Antibody Fv design against bacterial very short patch repair endonuclease

This site on the very short patch repair endonuclease poses a mixed chemical problem. Its loops present lysines, a methionine and exposed backbone, while a neighbouring helix sets hydrophobic side chains among acidic ones. A binder has to cover the nonpolar patches without leaving charges or backbone groups unpaired. Every structure and binding effect described here is predicted by computation, not measured.

Target sequence: MDRLSPERRSWLMSRIRGANTKPEIQVRSLLHRMGYRFRLHRRDLPGTPDIVLPGRRVVVFVHGCFWHGHACKRTKMPKSREDYWLEKIEGNRRRDARKRKELRELGWKVVIVWECEIKRSERLARRMRATLGE

Starting design: VH: QVQLQQSGPELVKPGASVKISCKASGYSFKVSLMSWVKQRPGEGPEWIGRIIPYFGTTSSTGKFKDKATLTADKSSNTAYIHLSSLTSEDSAVYFCARGDGWIDMDYWGQGTTLTVSS VL: DIQMTQSPASLSASVGEAVTITCRLSENVENDLAWYQQKQGKSPQLLVYRASTLKEGVPSRFSGSGSGTQFSLKINSLQPEDFGTYYCQHDYDDPFTFGGGTKLEIK

Predicted starting complex, target first:
Amino acid sequence: MDRLSPERRSWLMSRIRGANTKPEIQVRSLLHRMGYRFRLHRRDLPGTPDIVLPGRRVVVFVHGCFWHGHACKRTKMPKSREDYWLEKIEGNRRRDARKRKELRELGWKVVIVWECEIKRSERLARRMRATLGE
Amino acid sequence: QVQLQQSGPELVKPGASVKISCKASGYSFKVSLMSWVKQRPGEGPEWIGRIIPYFGTTSSTGKFKDKATLTADKSSNTAYIHLSSLTSEDSAVYFCARGDGWIDMDYWGQGTTLTVSS
Amino acid sequence: DIQMTQSPASLSASVGEAVTITCRLSENVENDLAWYQQKQGKSPQLLVYRASTLKEGVPSRFSGSGSGTQFSLKINSLQPEDFGTYYCQHDYDDPFTFGGGTKLEIK
Repeated sequence: MDRLSPERRSWLMSRIRGANTKPEIQVRSLLHRMGYRFRLHRRDLPGTPDIVLPGRRVVVFVHGCFWHGHACKRTKMPKSREDYWLEKIEGNRRRDARKRKELRELGWKVVIVWECEIKRSERLARRMRATLGE
Repeated sequence: QVQLQQSGPELVKPGASVKISCKASGYSFKVSLMSWVKQRPGEGPEWIGRIIPYFGTTSSTGKFKDKATLTADKSSNTAYIHLSSLTSEDSAVYFCARGDGWIDMDYWGQGTTLTVSS
Repeated sequence: DIQMTQSPASLSASVGEAVTITCRLSENVENDLAWYQQKQGKSPQLLVYRASTLKEGVPSRFSGSGSGTQFSLKINSLQPEDFGTYYCQHDYDDPFTFGGGTKLEIK
């Protein structure tokens, strides 16, 4: 592993840093198969949304359930350093709320896709069709 | 040592609302999850949803999204379920059950009987 | 929702006998299955989680087995305190669902 080329190491680090994560790629693939047109990682928008549908004025964030405090089966409460982890998650939640507010003030509809939803691709597709329209 | 003490039985009229409490002790409430479960007479349990009390985040089944609202007060270690627009179909025993995501419902409250009667 | 079929619906057995209760599911839930005991007028009590792990304090005469879509709870050497209703429940995905129950009566 330590014998990776600089280019391969950089690529690996970019995947670790969260951009183009596996859940994000799965959601993009789903939307593409459903026929939606979208752009990625608009840095000019608050929060640099993972997926942007400009024609529909919608932004989509793909959230990790633990890191964003989602109340689902996948969220495991910390067993050590509880105050540290709870504060980090609460910080993420405050940041999420601020960015959603900013995006809505700019006229965008904000959609959250949780990592736990990706497992049920047909259910997620139905939710996306209902939310985004034809 | 772990205890979940629920509020007492409720007798209410159709159309009313009720709030059932579940006070936790003997463990760290802030690093836990709380589920709510409905059980009608002669039937098996039916899971309603859960809350993460520290964040106030919830999820529930679609059947209960317009019926039940889950809340929590971290300062009093108490979880709540608020049931609205009550009908006779809502008559049941309601349980709270704690978890931590690793084990989902390992300790249960004693149950609260709700009777909706005209 | 994941459908759960529990069998038998009722069962009578004598103290000292062994019994087996089964639970079949409409989807593969890996090992995300729990067993509960509920005595009349009381709340359900967790016996087994993750298919085969006994909750602390549960007597060793209880054992869970299975994976995927079929699971069993076995009670060896029944005791008088084992009467009641038993439920399987999956925690694989939301919503959690329960089996229809098995009423165990001790002769």

Binder residues are marked HC (heavy chain) or LC (light chain) and numbered sequentially along each chain; unmarked residues belong to the target. Each round is compared with the working design, the best so far.

Round 1. Glycine in place of HC Thr57, with asparagine in place of LC Glu27, is expected to reduce affinity sharply. The threonine hydrogen-bonds to the Gly69 backbone, and the glutamate forms a salt bridge with Arg120. The variant has no reliable pose, so the lost charge and a looser CDR-H2 are only possible causes.

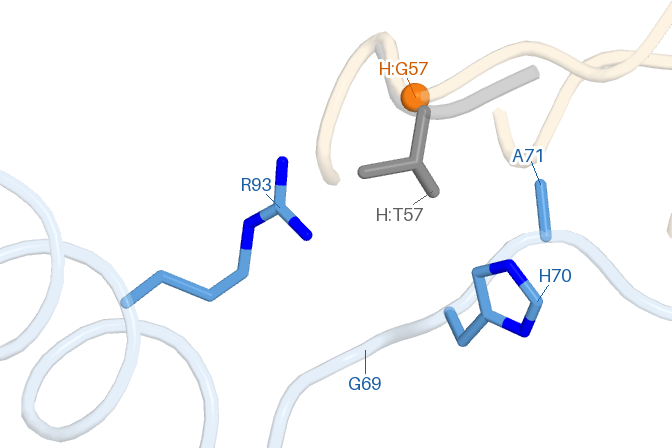
Glycine in place of HC Thr57 near Gly69 and Ala71, with the old side chain gray, the new residue orange and the target's residues blue. These views use one predicted model apiece and draw its polar contacts as dashes; the text follows the consensus of the predictions, so the two can differ.

Round 2. With leucine in place of HC Phe55 and glutamines in place of HC Gly101 and HC Trp102, predicted affinity is far lower. The phenylalanine lies against Gly69, Leu86, Ile89, Glu90 and Arg93, the glycine's backbone bonds to Lys76, and the tryptophan covers Lys76 and Lys79. Removing both aromatics plausibly costs much buried surface, though the model cannot place the variant.

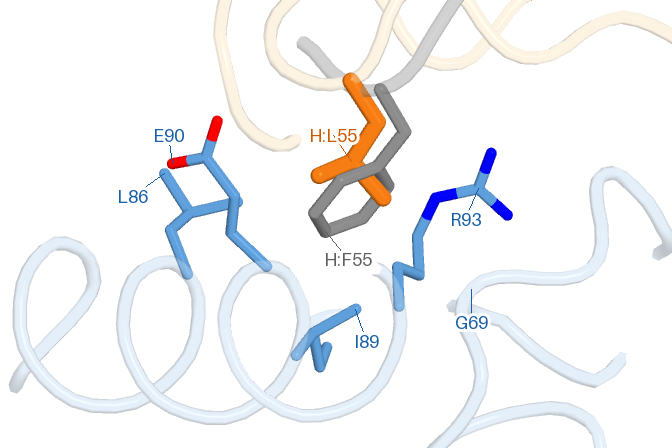
Leucine in place of HC Phe55, with Gly69, Leu86, Ile89, Glu90 and Arg93.

Round 3. A variant with glycine in place of HC Arg50 and tyrosine in place of HC Asp104 is much less likely to bind, by the model. The arginine bonds to the Ala71 backbone and rests on Cys72, while the aspartate pairs with Lys73. Neither replacement offers the same chemistry, and no convincing complex emerges.

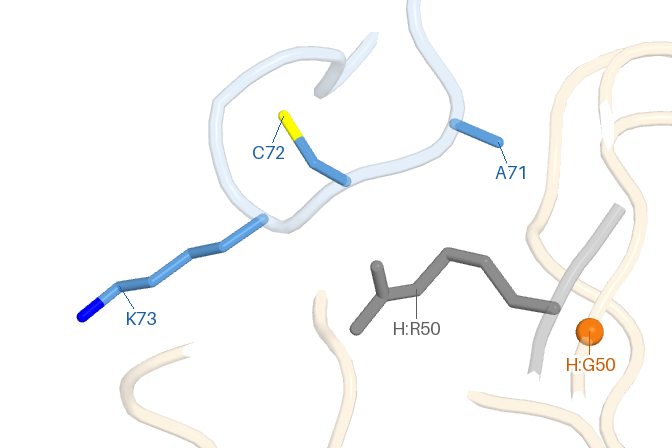
Glycine in place of HC Arg50, with Ala71, Cys72 and Lys73.

Round 4. Aspartates in place of HC Ser32 and LC Phe96 lower predicted affinity greatly. The serine only grazes Met77, but the phenylalanine packs against Lys73. That lysine may need nonpolar cover more than another acid, although the variant's pose is too uncertain to tell.

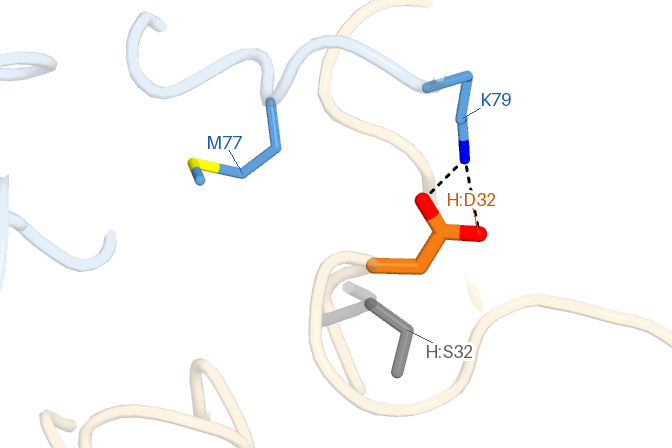
Aspartate in place of HC Ser32, with Met77 and Lys79.

Round 5. With aspartate in place of HC Thr58 and glutamate in place of LC Asp91, predicted affinity decreases steeply. The threonine hardly reaches Ala71, whereas LC Asp91 holds Lys73 by a salt bridge and a backbone hydrogen bond. Glutamate keeps that charge, so the old contacts do not readily explain why no dependable pose remains.

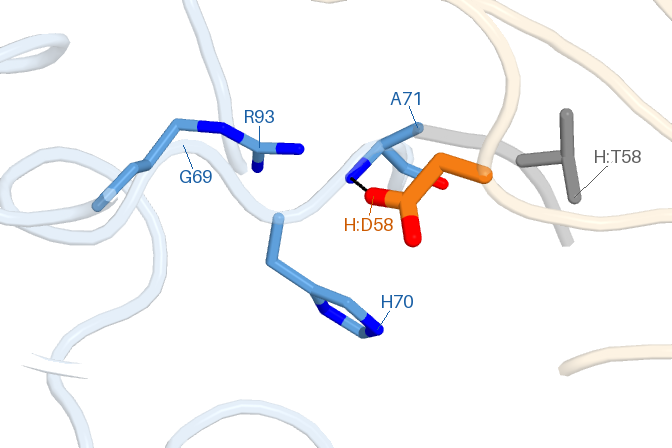
Aspartate in place of HC Thr58, with Gly69, His70, Ala71 and Arg93.

Round 6. Alanine in place of HC Val31, with histidine in place of LC Tyr92, is expected to enhance affinity. The alanine still packs against Glu82, and HC Ser28 gains a hydrogen bond to that glutamate, perhaps because the smaller side chain allows a closer approach. The histidine, like the tyrosine, only brushes Lys73 and Lys119. Their separate contributions are unknown, and both enter the working design.

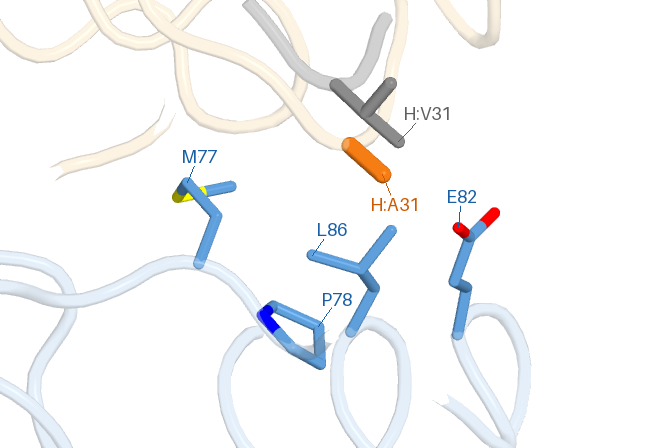
Alanine in place of HC Val31, with Met77, Pro78, Glu82 and Leu86.

Round 7. Prolines in place of HC Ile52 and HC Asp100, with leucine in place of HC Tyr54, make the design far less likely to bind, by the model. The isoleucine contacts Ala71 and Met77, the tyrosine contacts Leu86, and the aspartate bonds to Met77 backbone to backbone. Proline restricts the main chain and lacks an amide hydrogen, which may be why the complex cannot be modelled with confidence.

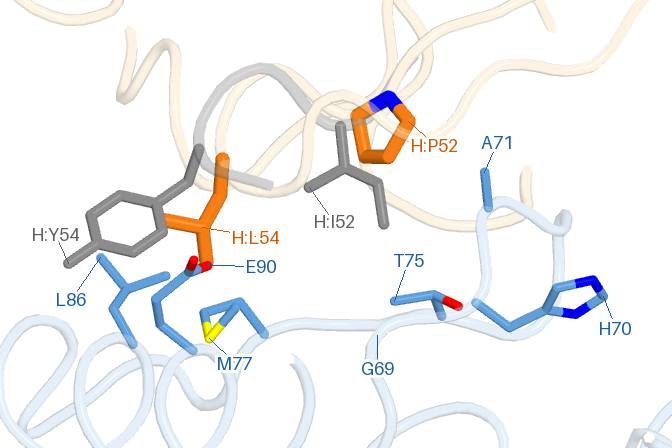
Proline in place of HC Ile52 and leucine in place of HC Tyr54, with Ala71, Met77 and Leu86.

Round 8. Given asparagine in place of HC Leu33 and tyrosine in place of HC Arg50, predicted affinity is much lower. The leucine packs against Met77, and the arginine bonds to the Ala71 backbone. Asparagine offers less nonpolar surface and tyrosine lacks the flexible, charged donor, but no trustworthy pose shows which matters.

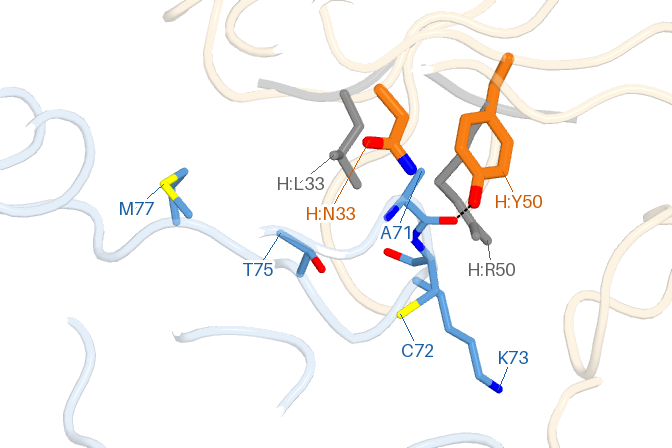
Asparagine in place of HC Leu33 and tyrosine in place of HC Arg50, with Ala71, Cys72 and Met77.

Round 9. Glutamine in place of HC Arg50 and aspartate in place of HC Thr57 are together expected to reduce affinity greatly. The original residues bond to the backbone at Ala71 and Gly69, respectively. The variant's placement is unresolved, but glutamine may be too short, and aspartate would face backbone carbonyls with a negative charge.

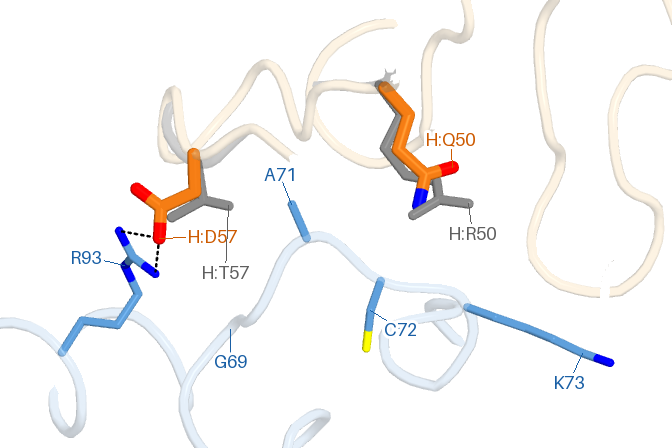
Glutamine in place of HC Arg50 and aspartate in place of HC Thr57, with Gly69, Ala71 and Cys72.

Round 10. Predicted affinity, with alanine in place of HC Asp100 and asparagine in place of LC Asp93, decreases sharply. HC Asp100 lies against Met77, and LC Asp93 forms salt bridges with Lys119 and Arg120. No credible pose results; neutral asparagine cannot offset that basic patch, and alanine may alter the shape of CDR-H3.

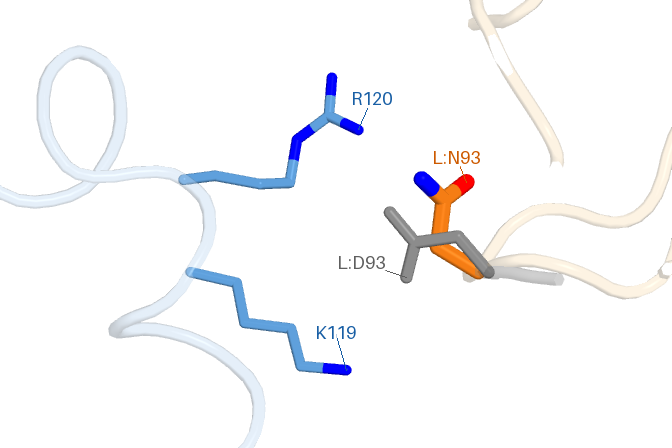
Asparagine in place of LC Asp93, with Lys119 and Arg120.

Round 11. Asparagine in place of HC Lys30 and valine in place of HC Tyr54 leave predicted affinity far lower. The lysine's salt bridge to Asp83 disappears, and the tyrosine's packing against Leu86 dwindles to a glancing touch. HC Ser28 and HC Ala31 also lose Glu82. Despite added packing at Thr75 and Lys73, the shorter side chains appear to let go of the helix.

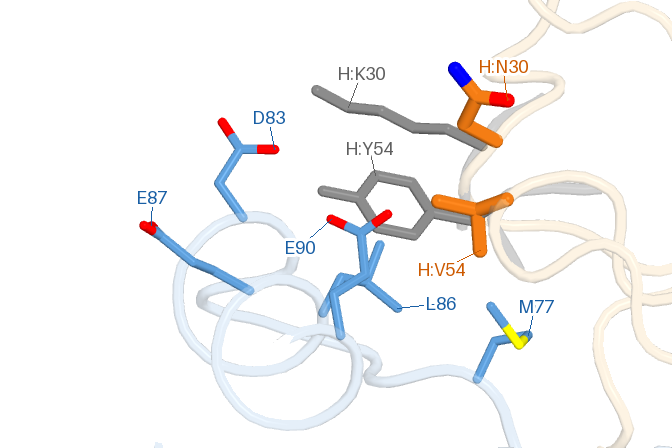
Asparagine in place of HC Lys30 and valine in place of HC Tyr54, with Asp83, Leu86 and Glu90.

Round 12. With aspartate in place of HC Thr57, phenylalanine in place of HC Ser59 and tryptophan in place of LC Asp93, the Fv is much less likely to bind, by the model. The original residues bond to the Gly69 and Ala71 backbone and pair with Lys119 and Arg120. Crowding or lost charge pairing could be responsible, but the variant has no firm pose to inspect.

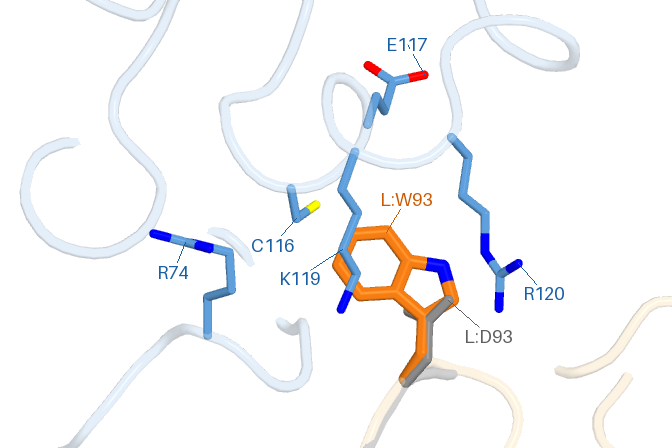
Tryptophan in place of LC Asp93, laid onto the earlier design's pose, with Glu117, Lys119 and Arg120.

Round 13. Tyrosine in place of HC Leu33, with alanine in place of HC Thr57, increases predicted affinity. Where leucine packs against Met77, tyrosine rests on Thr75 and hydrogen-bonds to the backbone of Cys72 and Thr75. Alanine gives up the Gly69 bond, so that bond is dispensable here. HC Lys30 also gains contact with Leu86, and HC Gly101 and LC Asp91 add contacts with Lys73. The tyrosine's bonds are a plausible source of the gain, and both substitutions are carried forward.

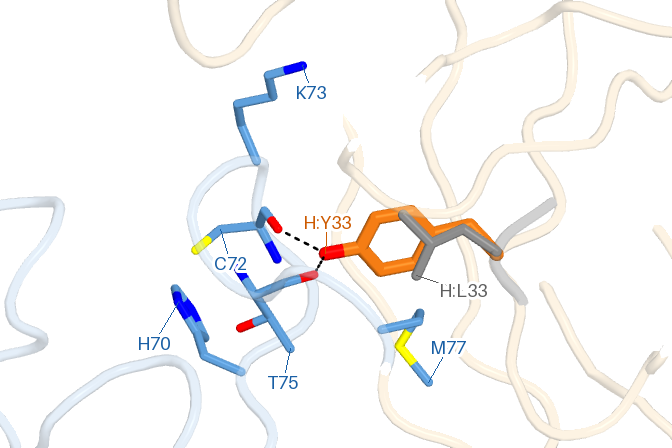
Tyrosine in place of HC Leu33, with Cys72, Thr75 and Met77.

Round 14. Leucine in place of HC Ala57 and methionine in place of HC Asp100 are expected to reduce affinity steeply. The alanine sits at the edge of contact with Gly69, Ala71 and Arg93, and the aspartate adjoins Met77. Leucine may not fit, or methionine may disturb CDR-H3; the model offers no clear pose to decide.

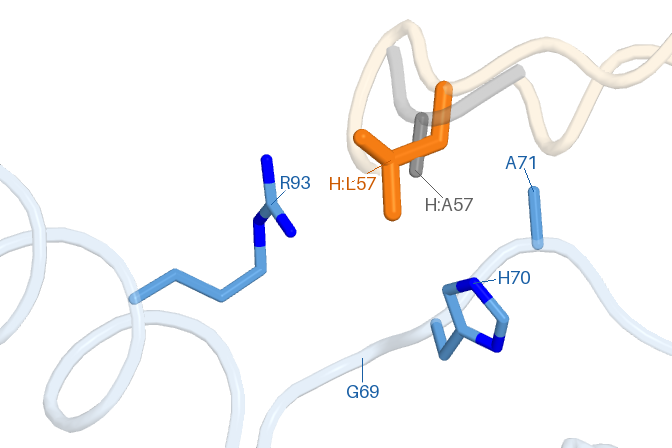
Leucine in place of HC Ala57, with Gly69, Ala71 and Arg93.

Round 15. With histidine in place of HC Tyr33, asparagine in place of HC Ser59 and glutamine in place of LC Asp91, predicted affinity is higher. Histidine drops the Cys72 bond but keeps the Thr75 backbone bond and packs against Met77, while HC Ile52 now reaches Thr75. Asparagine still touches Ala71 without bonding to it, glutamine forfeits the Lys73 salt bridge, and HC Lys30 leaves Leu86. Given these losses, the contacts explain the gain only partly. All three join the working design.

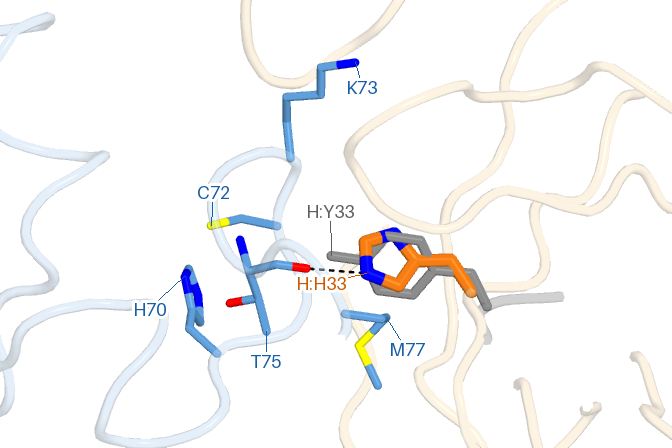
Histidine in place of HC Tyr33, with Cys72, Thr75 and Met77.

Round 16. Proline in place of HC Arg50, with leucines in place of HC Phe55 and HC Asp100, decreases predicted affinity greatly. Proline touches Ala71 but loses the arginine's backbone bond. HC Leu55 keeps Ile89, Glu90 and Arg93 but misses Gly69 and Leu86. HC Leu100 has no stable contact, and its CDR-H3 neighbours lose their hold on Lys73 and Lys76. New contacts, including HC Lys74 with Glu90, suggest a shifted pose that does not compensate.

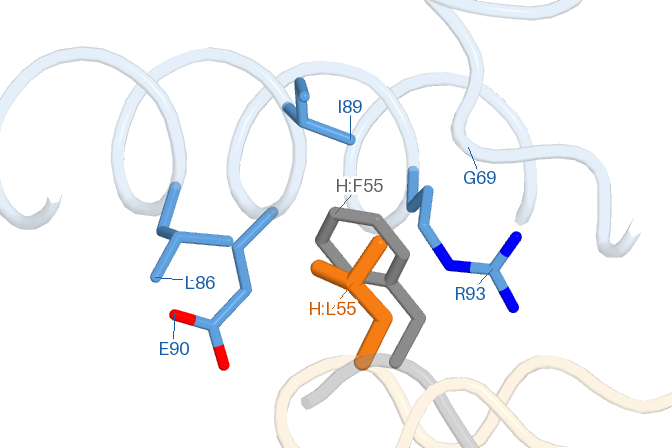
Leucine in place of HC Phe55, with Gly69, Leu86, Ile89, Glu90 and Arg93.

The best design overall comes from round 15 and combines the substitutions of rounds 6, 13 and 15. Its interface is modelled with confidence, and its predicted affinity is far higher than the starting design's.

Final design: VH: QVQLQQSGPELVKPGASVKISCKASGYSFKASHMSWVKQRPGEGPEWIGRIIPYFGATNSTGKFKDKATLTADKSSNTAYIHLSSLTSEDSAVYFCARGDGWIDMDYWGQGTTLTVSS VL: DIQMTQSPASLSASVGEAVTITCRLSENVENDLAWYQQKQGKSPQLLVYRASTLKEGVPSRFSGSGSGTQFSLKINSLQPEDFGTYYCQHQHDDPFTFGGGTKLEIK

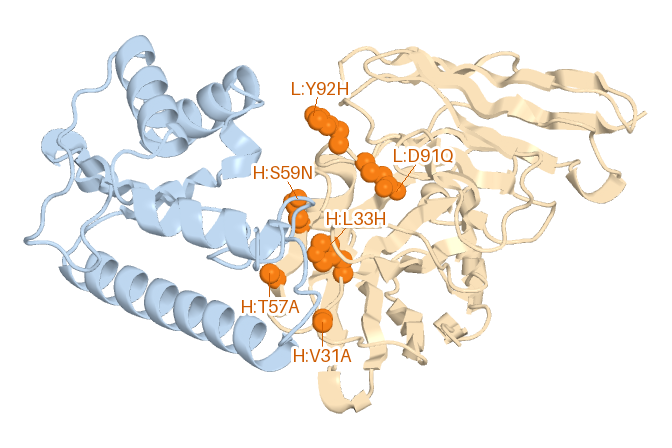
The whole final complex, with the target pale blue, the binder pale orange and side chains that differ from the start as orange spheres.

Because substitutions always come in groups, preferences at single positions are inferences. Against the helix, the predictions favor aromatics at HC 54 and HC 55 over Leu86 and its neighbours, lysine at HC 30 for Asp83, and a small residue at HC 31 beside Glu82. Along the loop from Gly69 to Lys79, they favor arginine at HC 50, isoleucine at HC 52, a hydrogen-bonding ring at HC 33, and the CDR-H3 run of HC Asp100, HC Gly101 and HC Trp102.

The best design meets Lys73 with HC Asp104 and LC Phe96, and can do without an acid at LC 91. It pairs Arg120 with LC Glu27 and LC Asp93. The predictions argue against removing those retained acids, shrinking the aromatics on the helix, putting proline in the contact loops, or bringing bulky or acidic side chains to HC 57 through HC 59.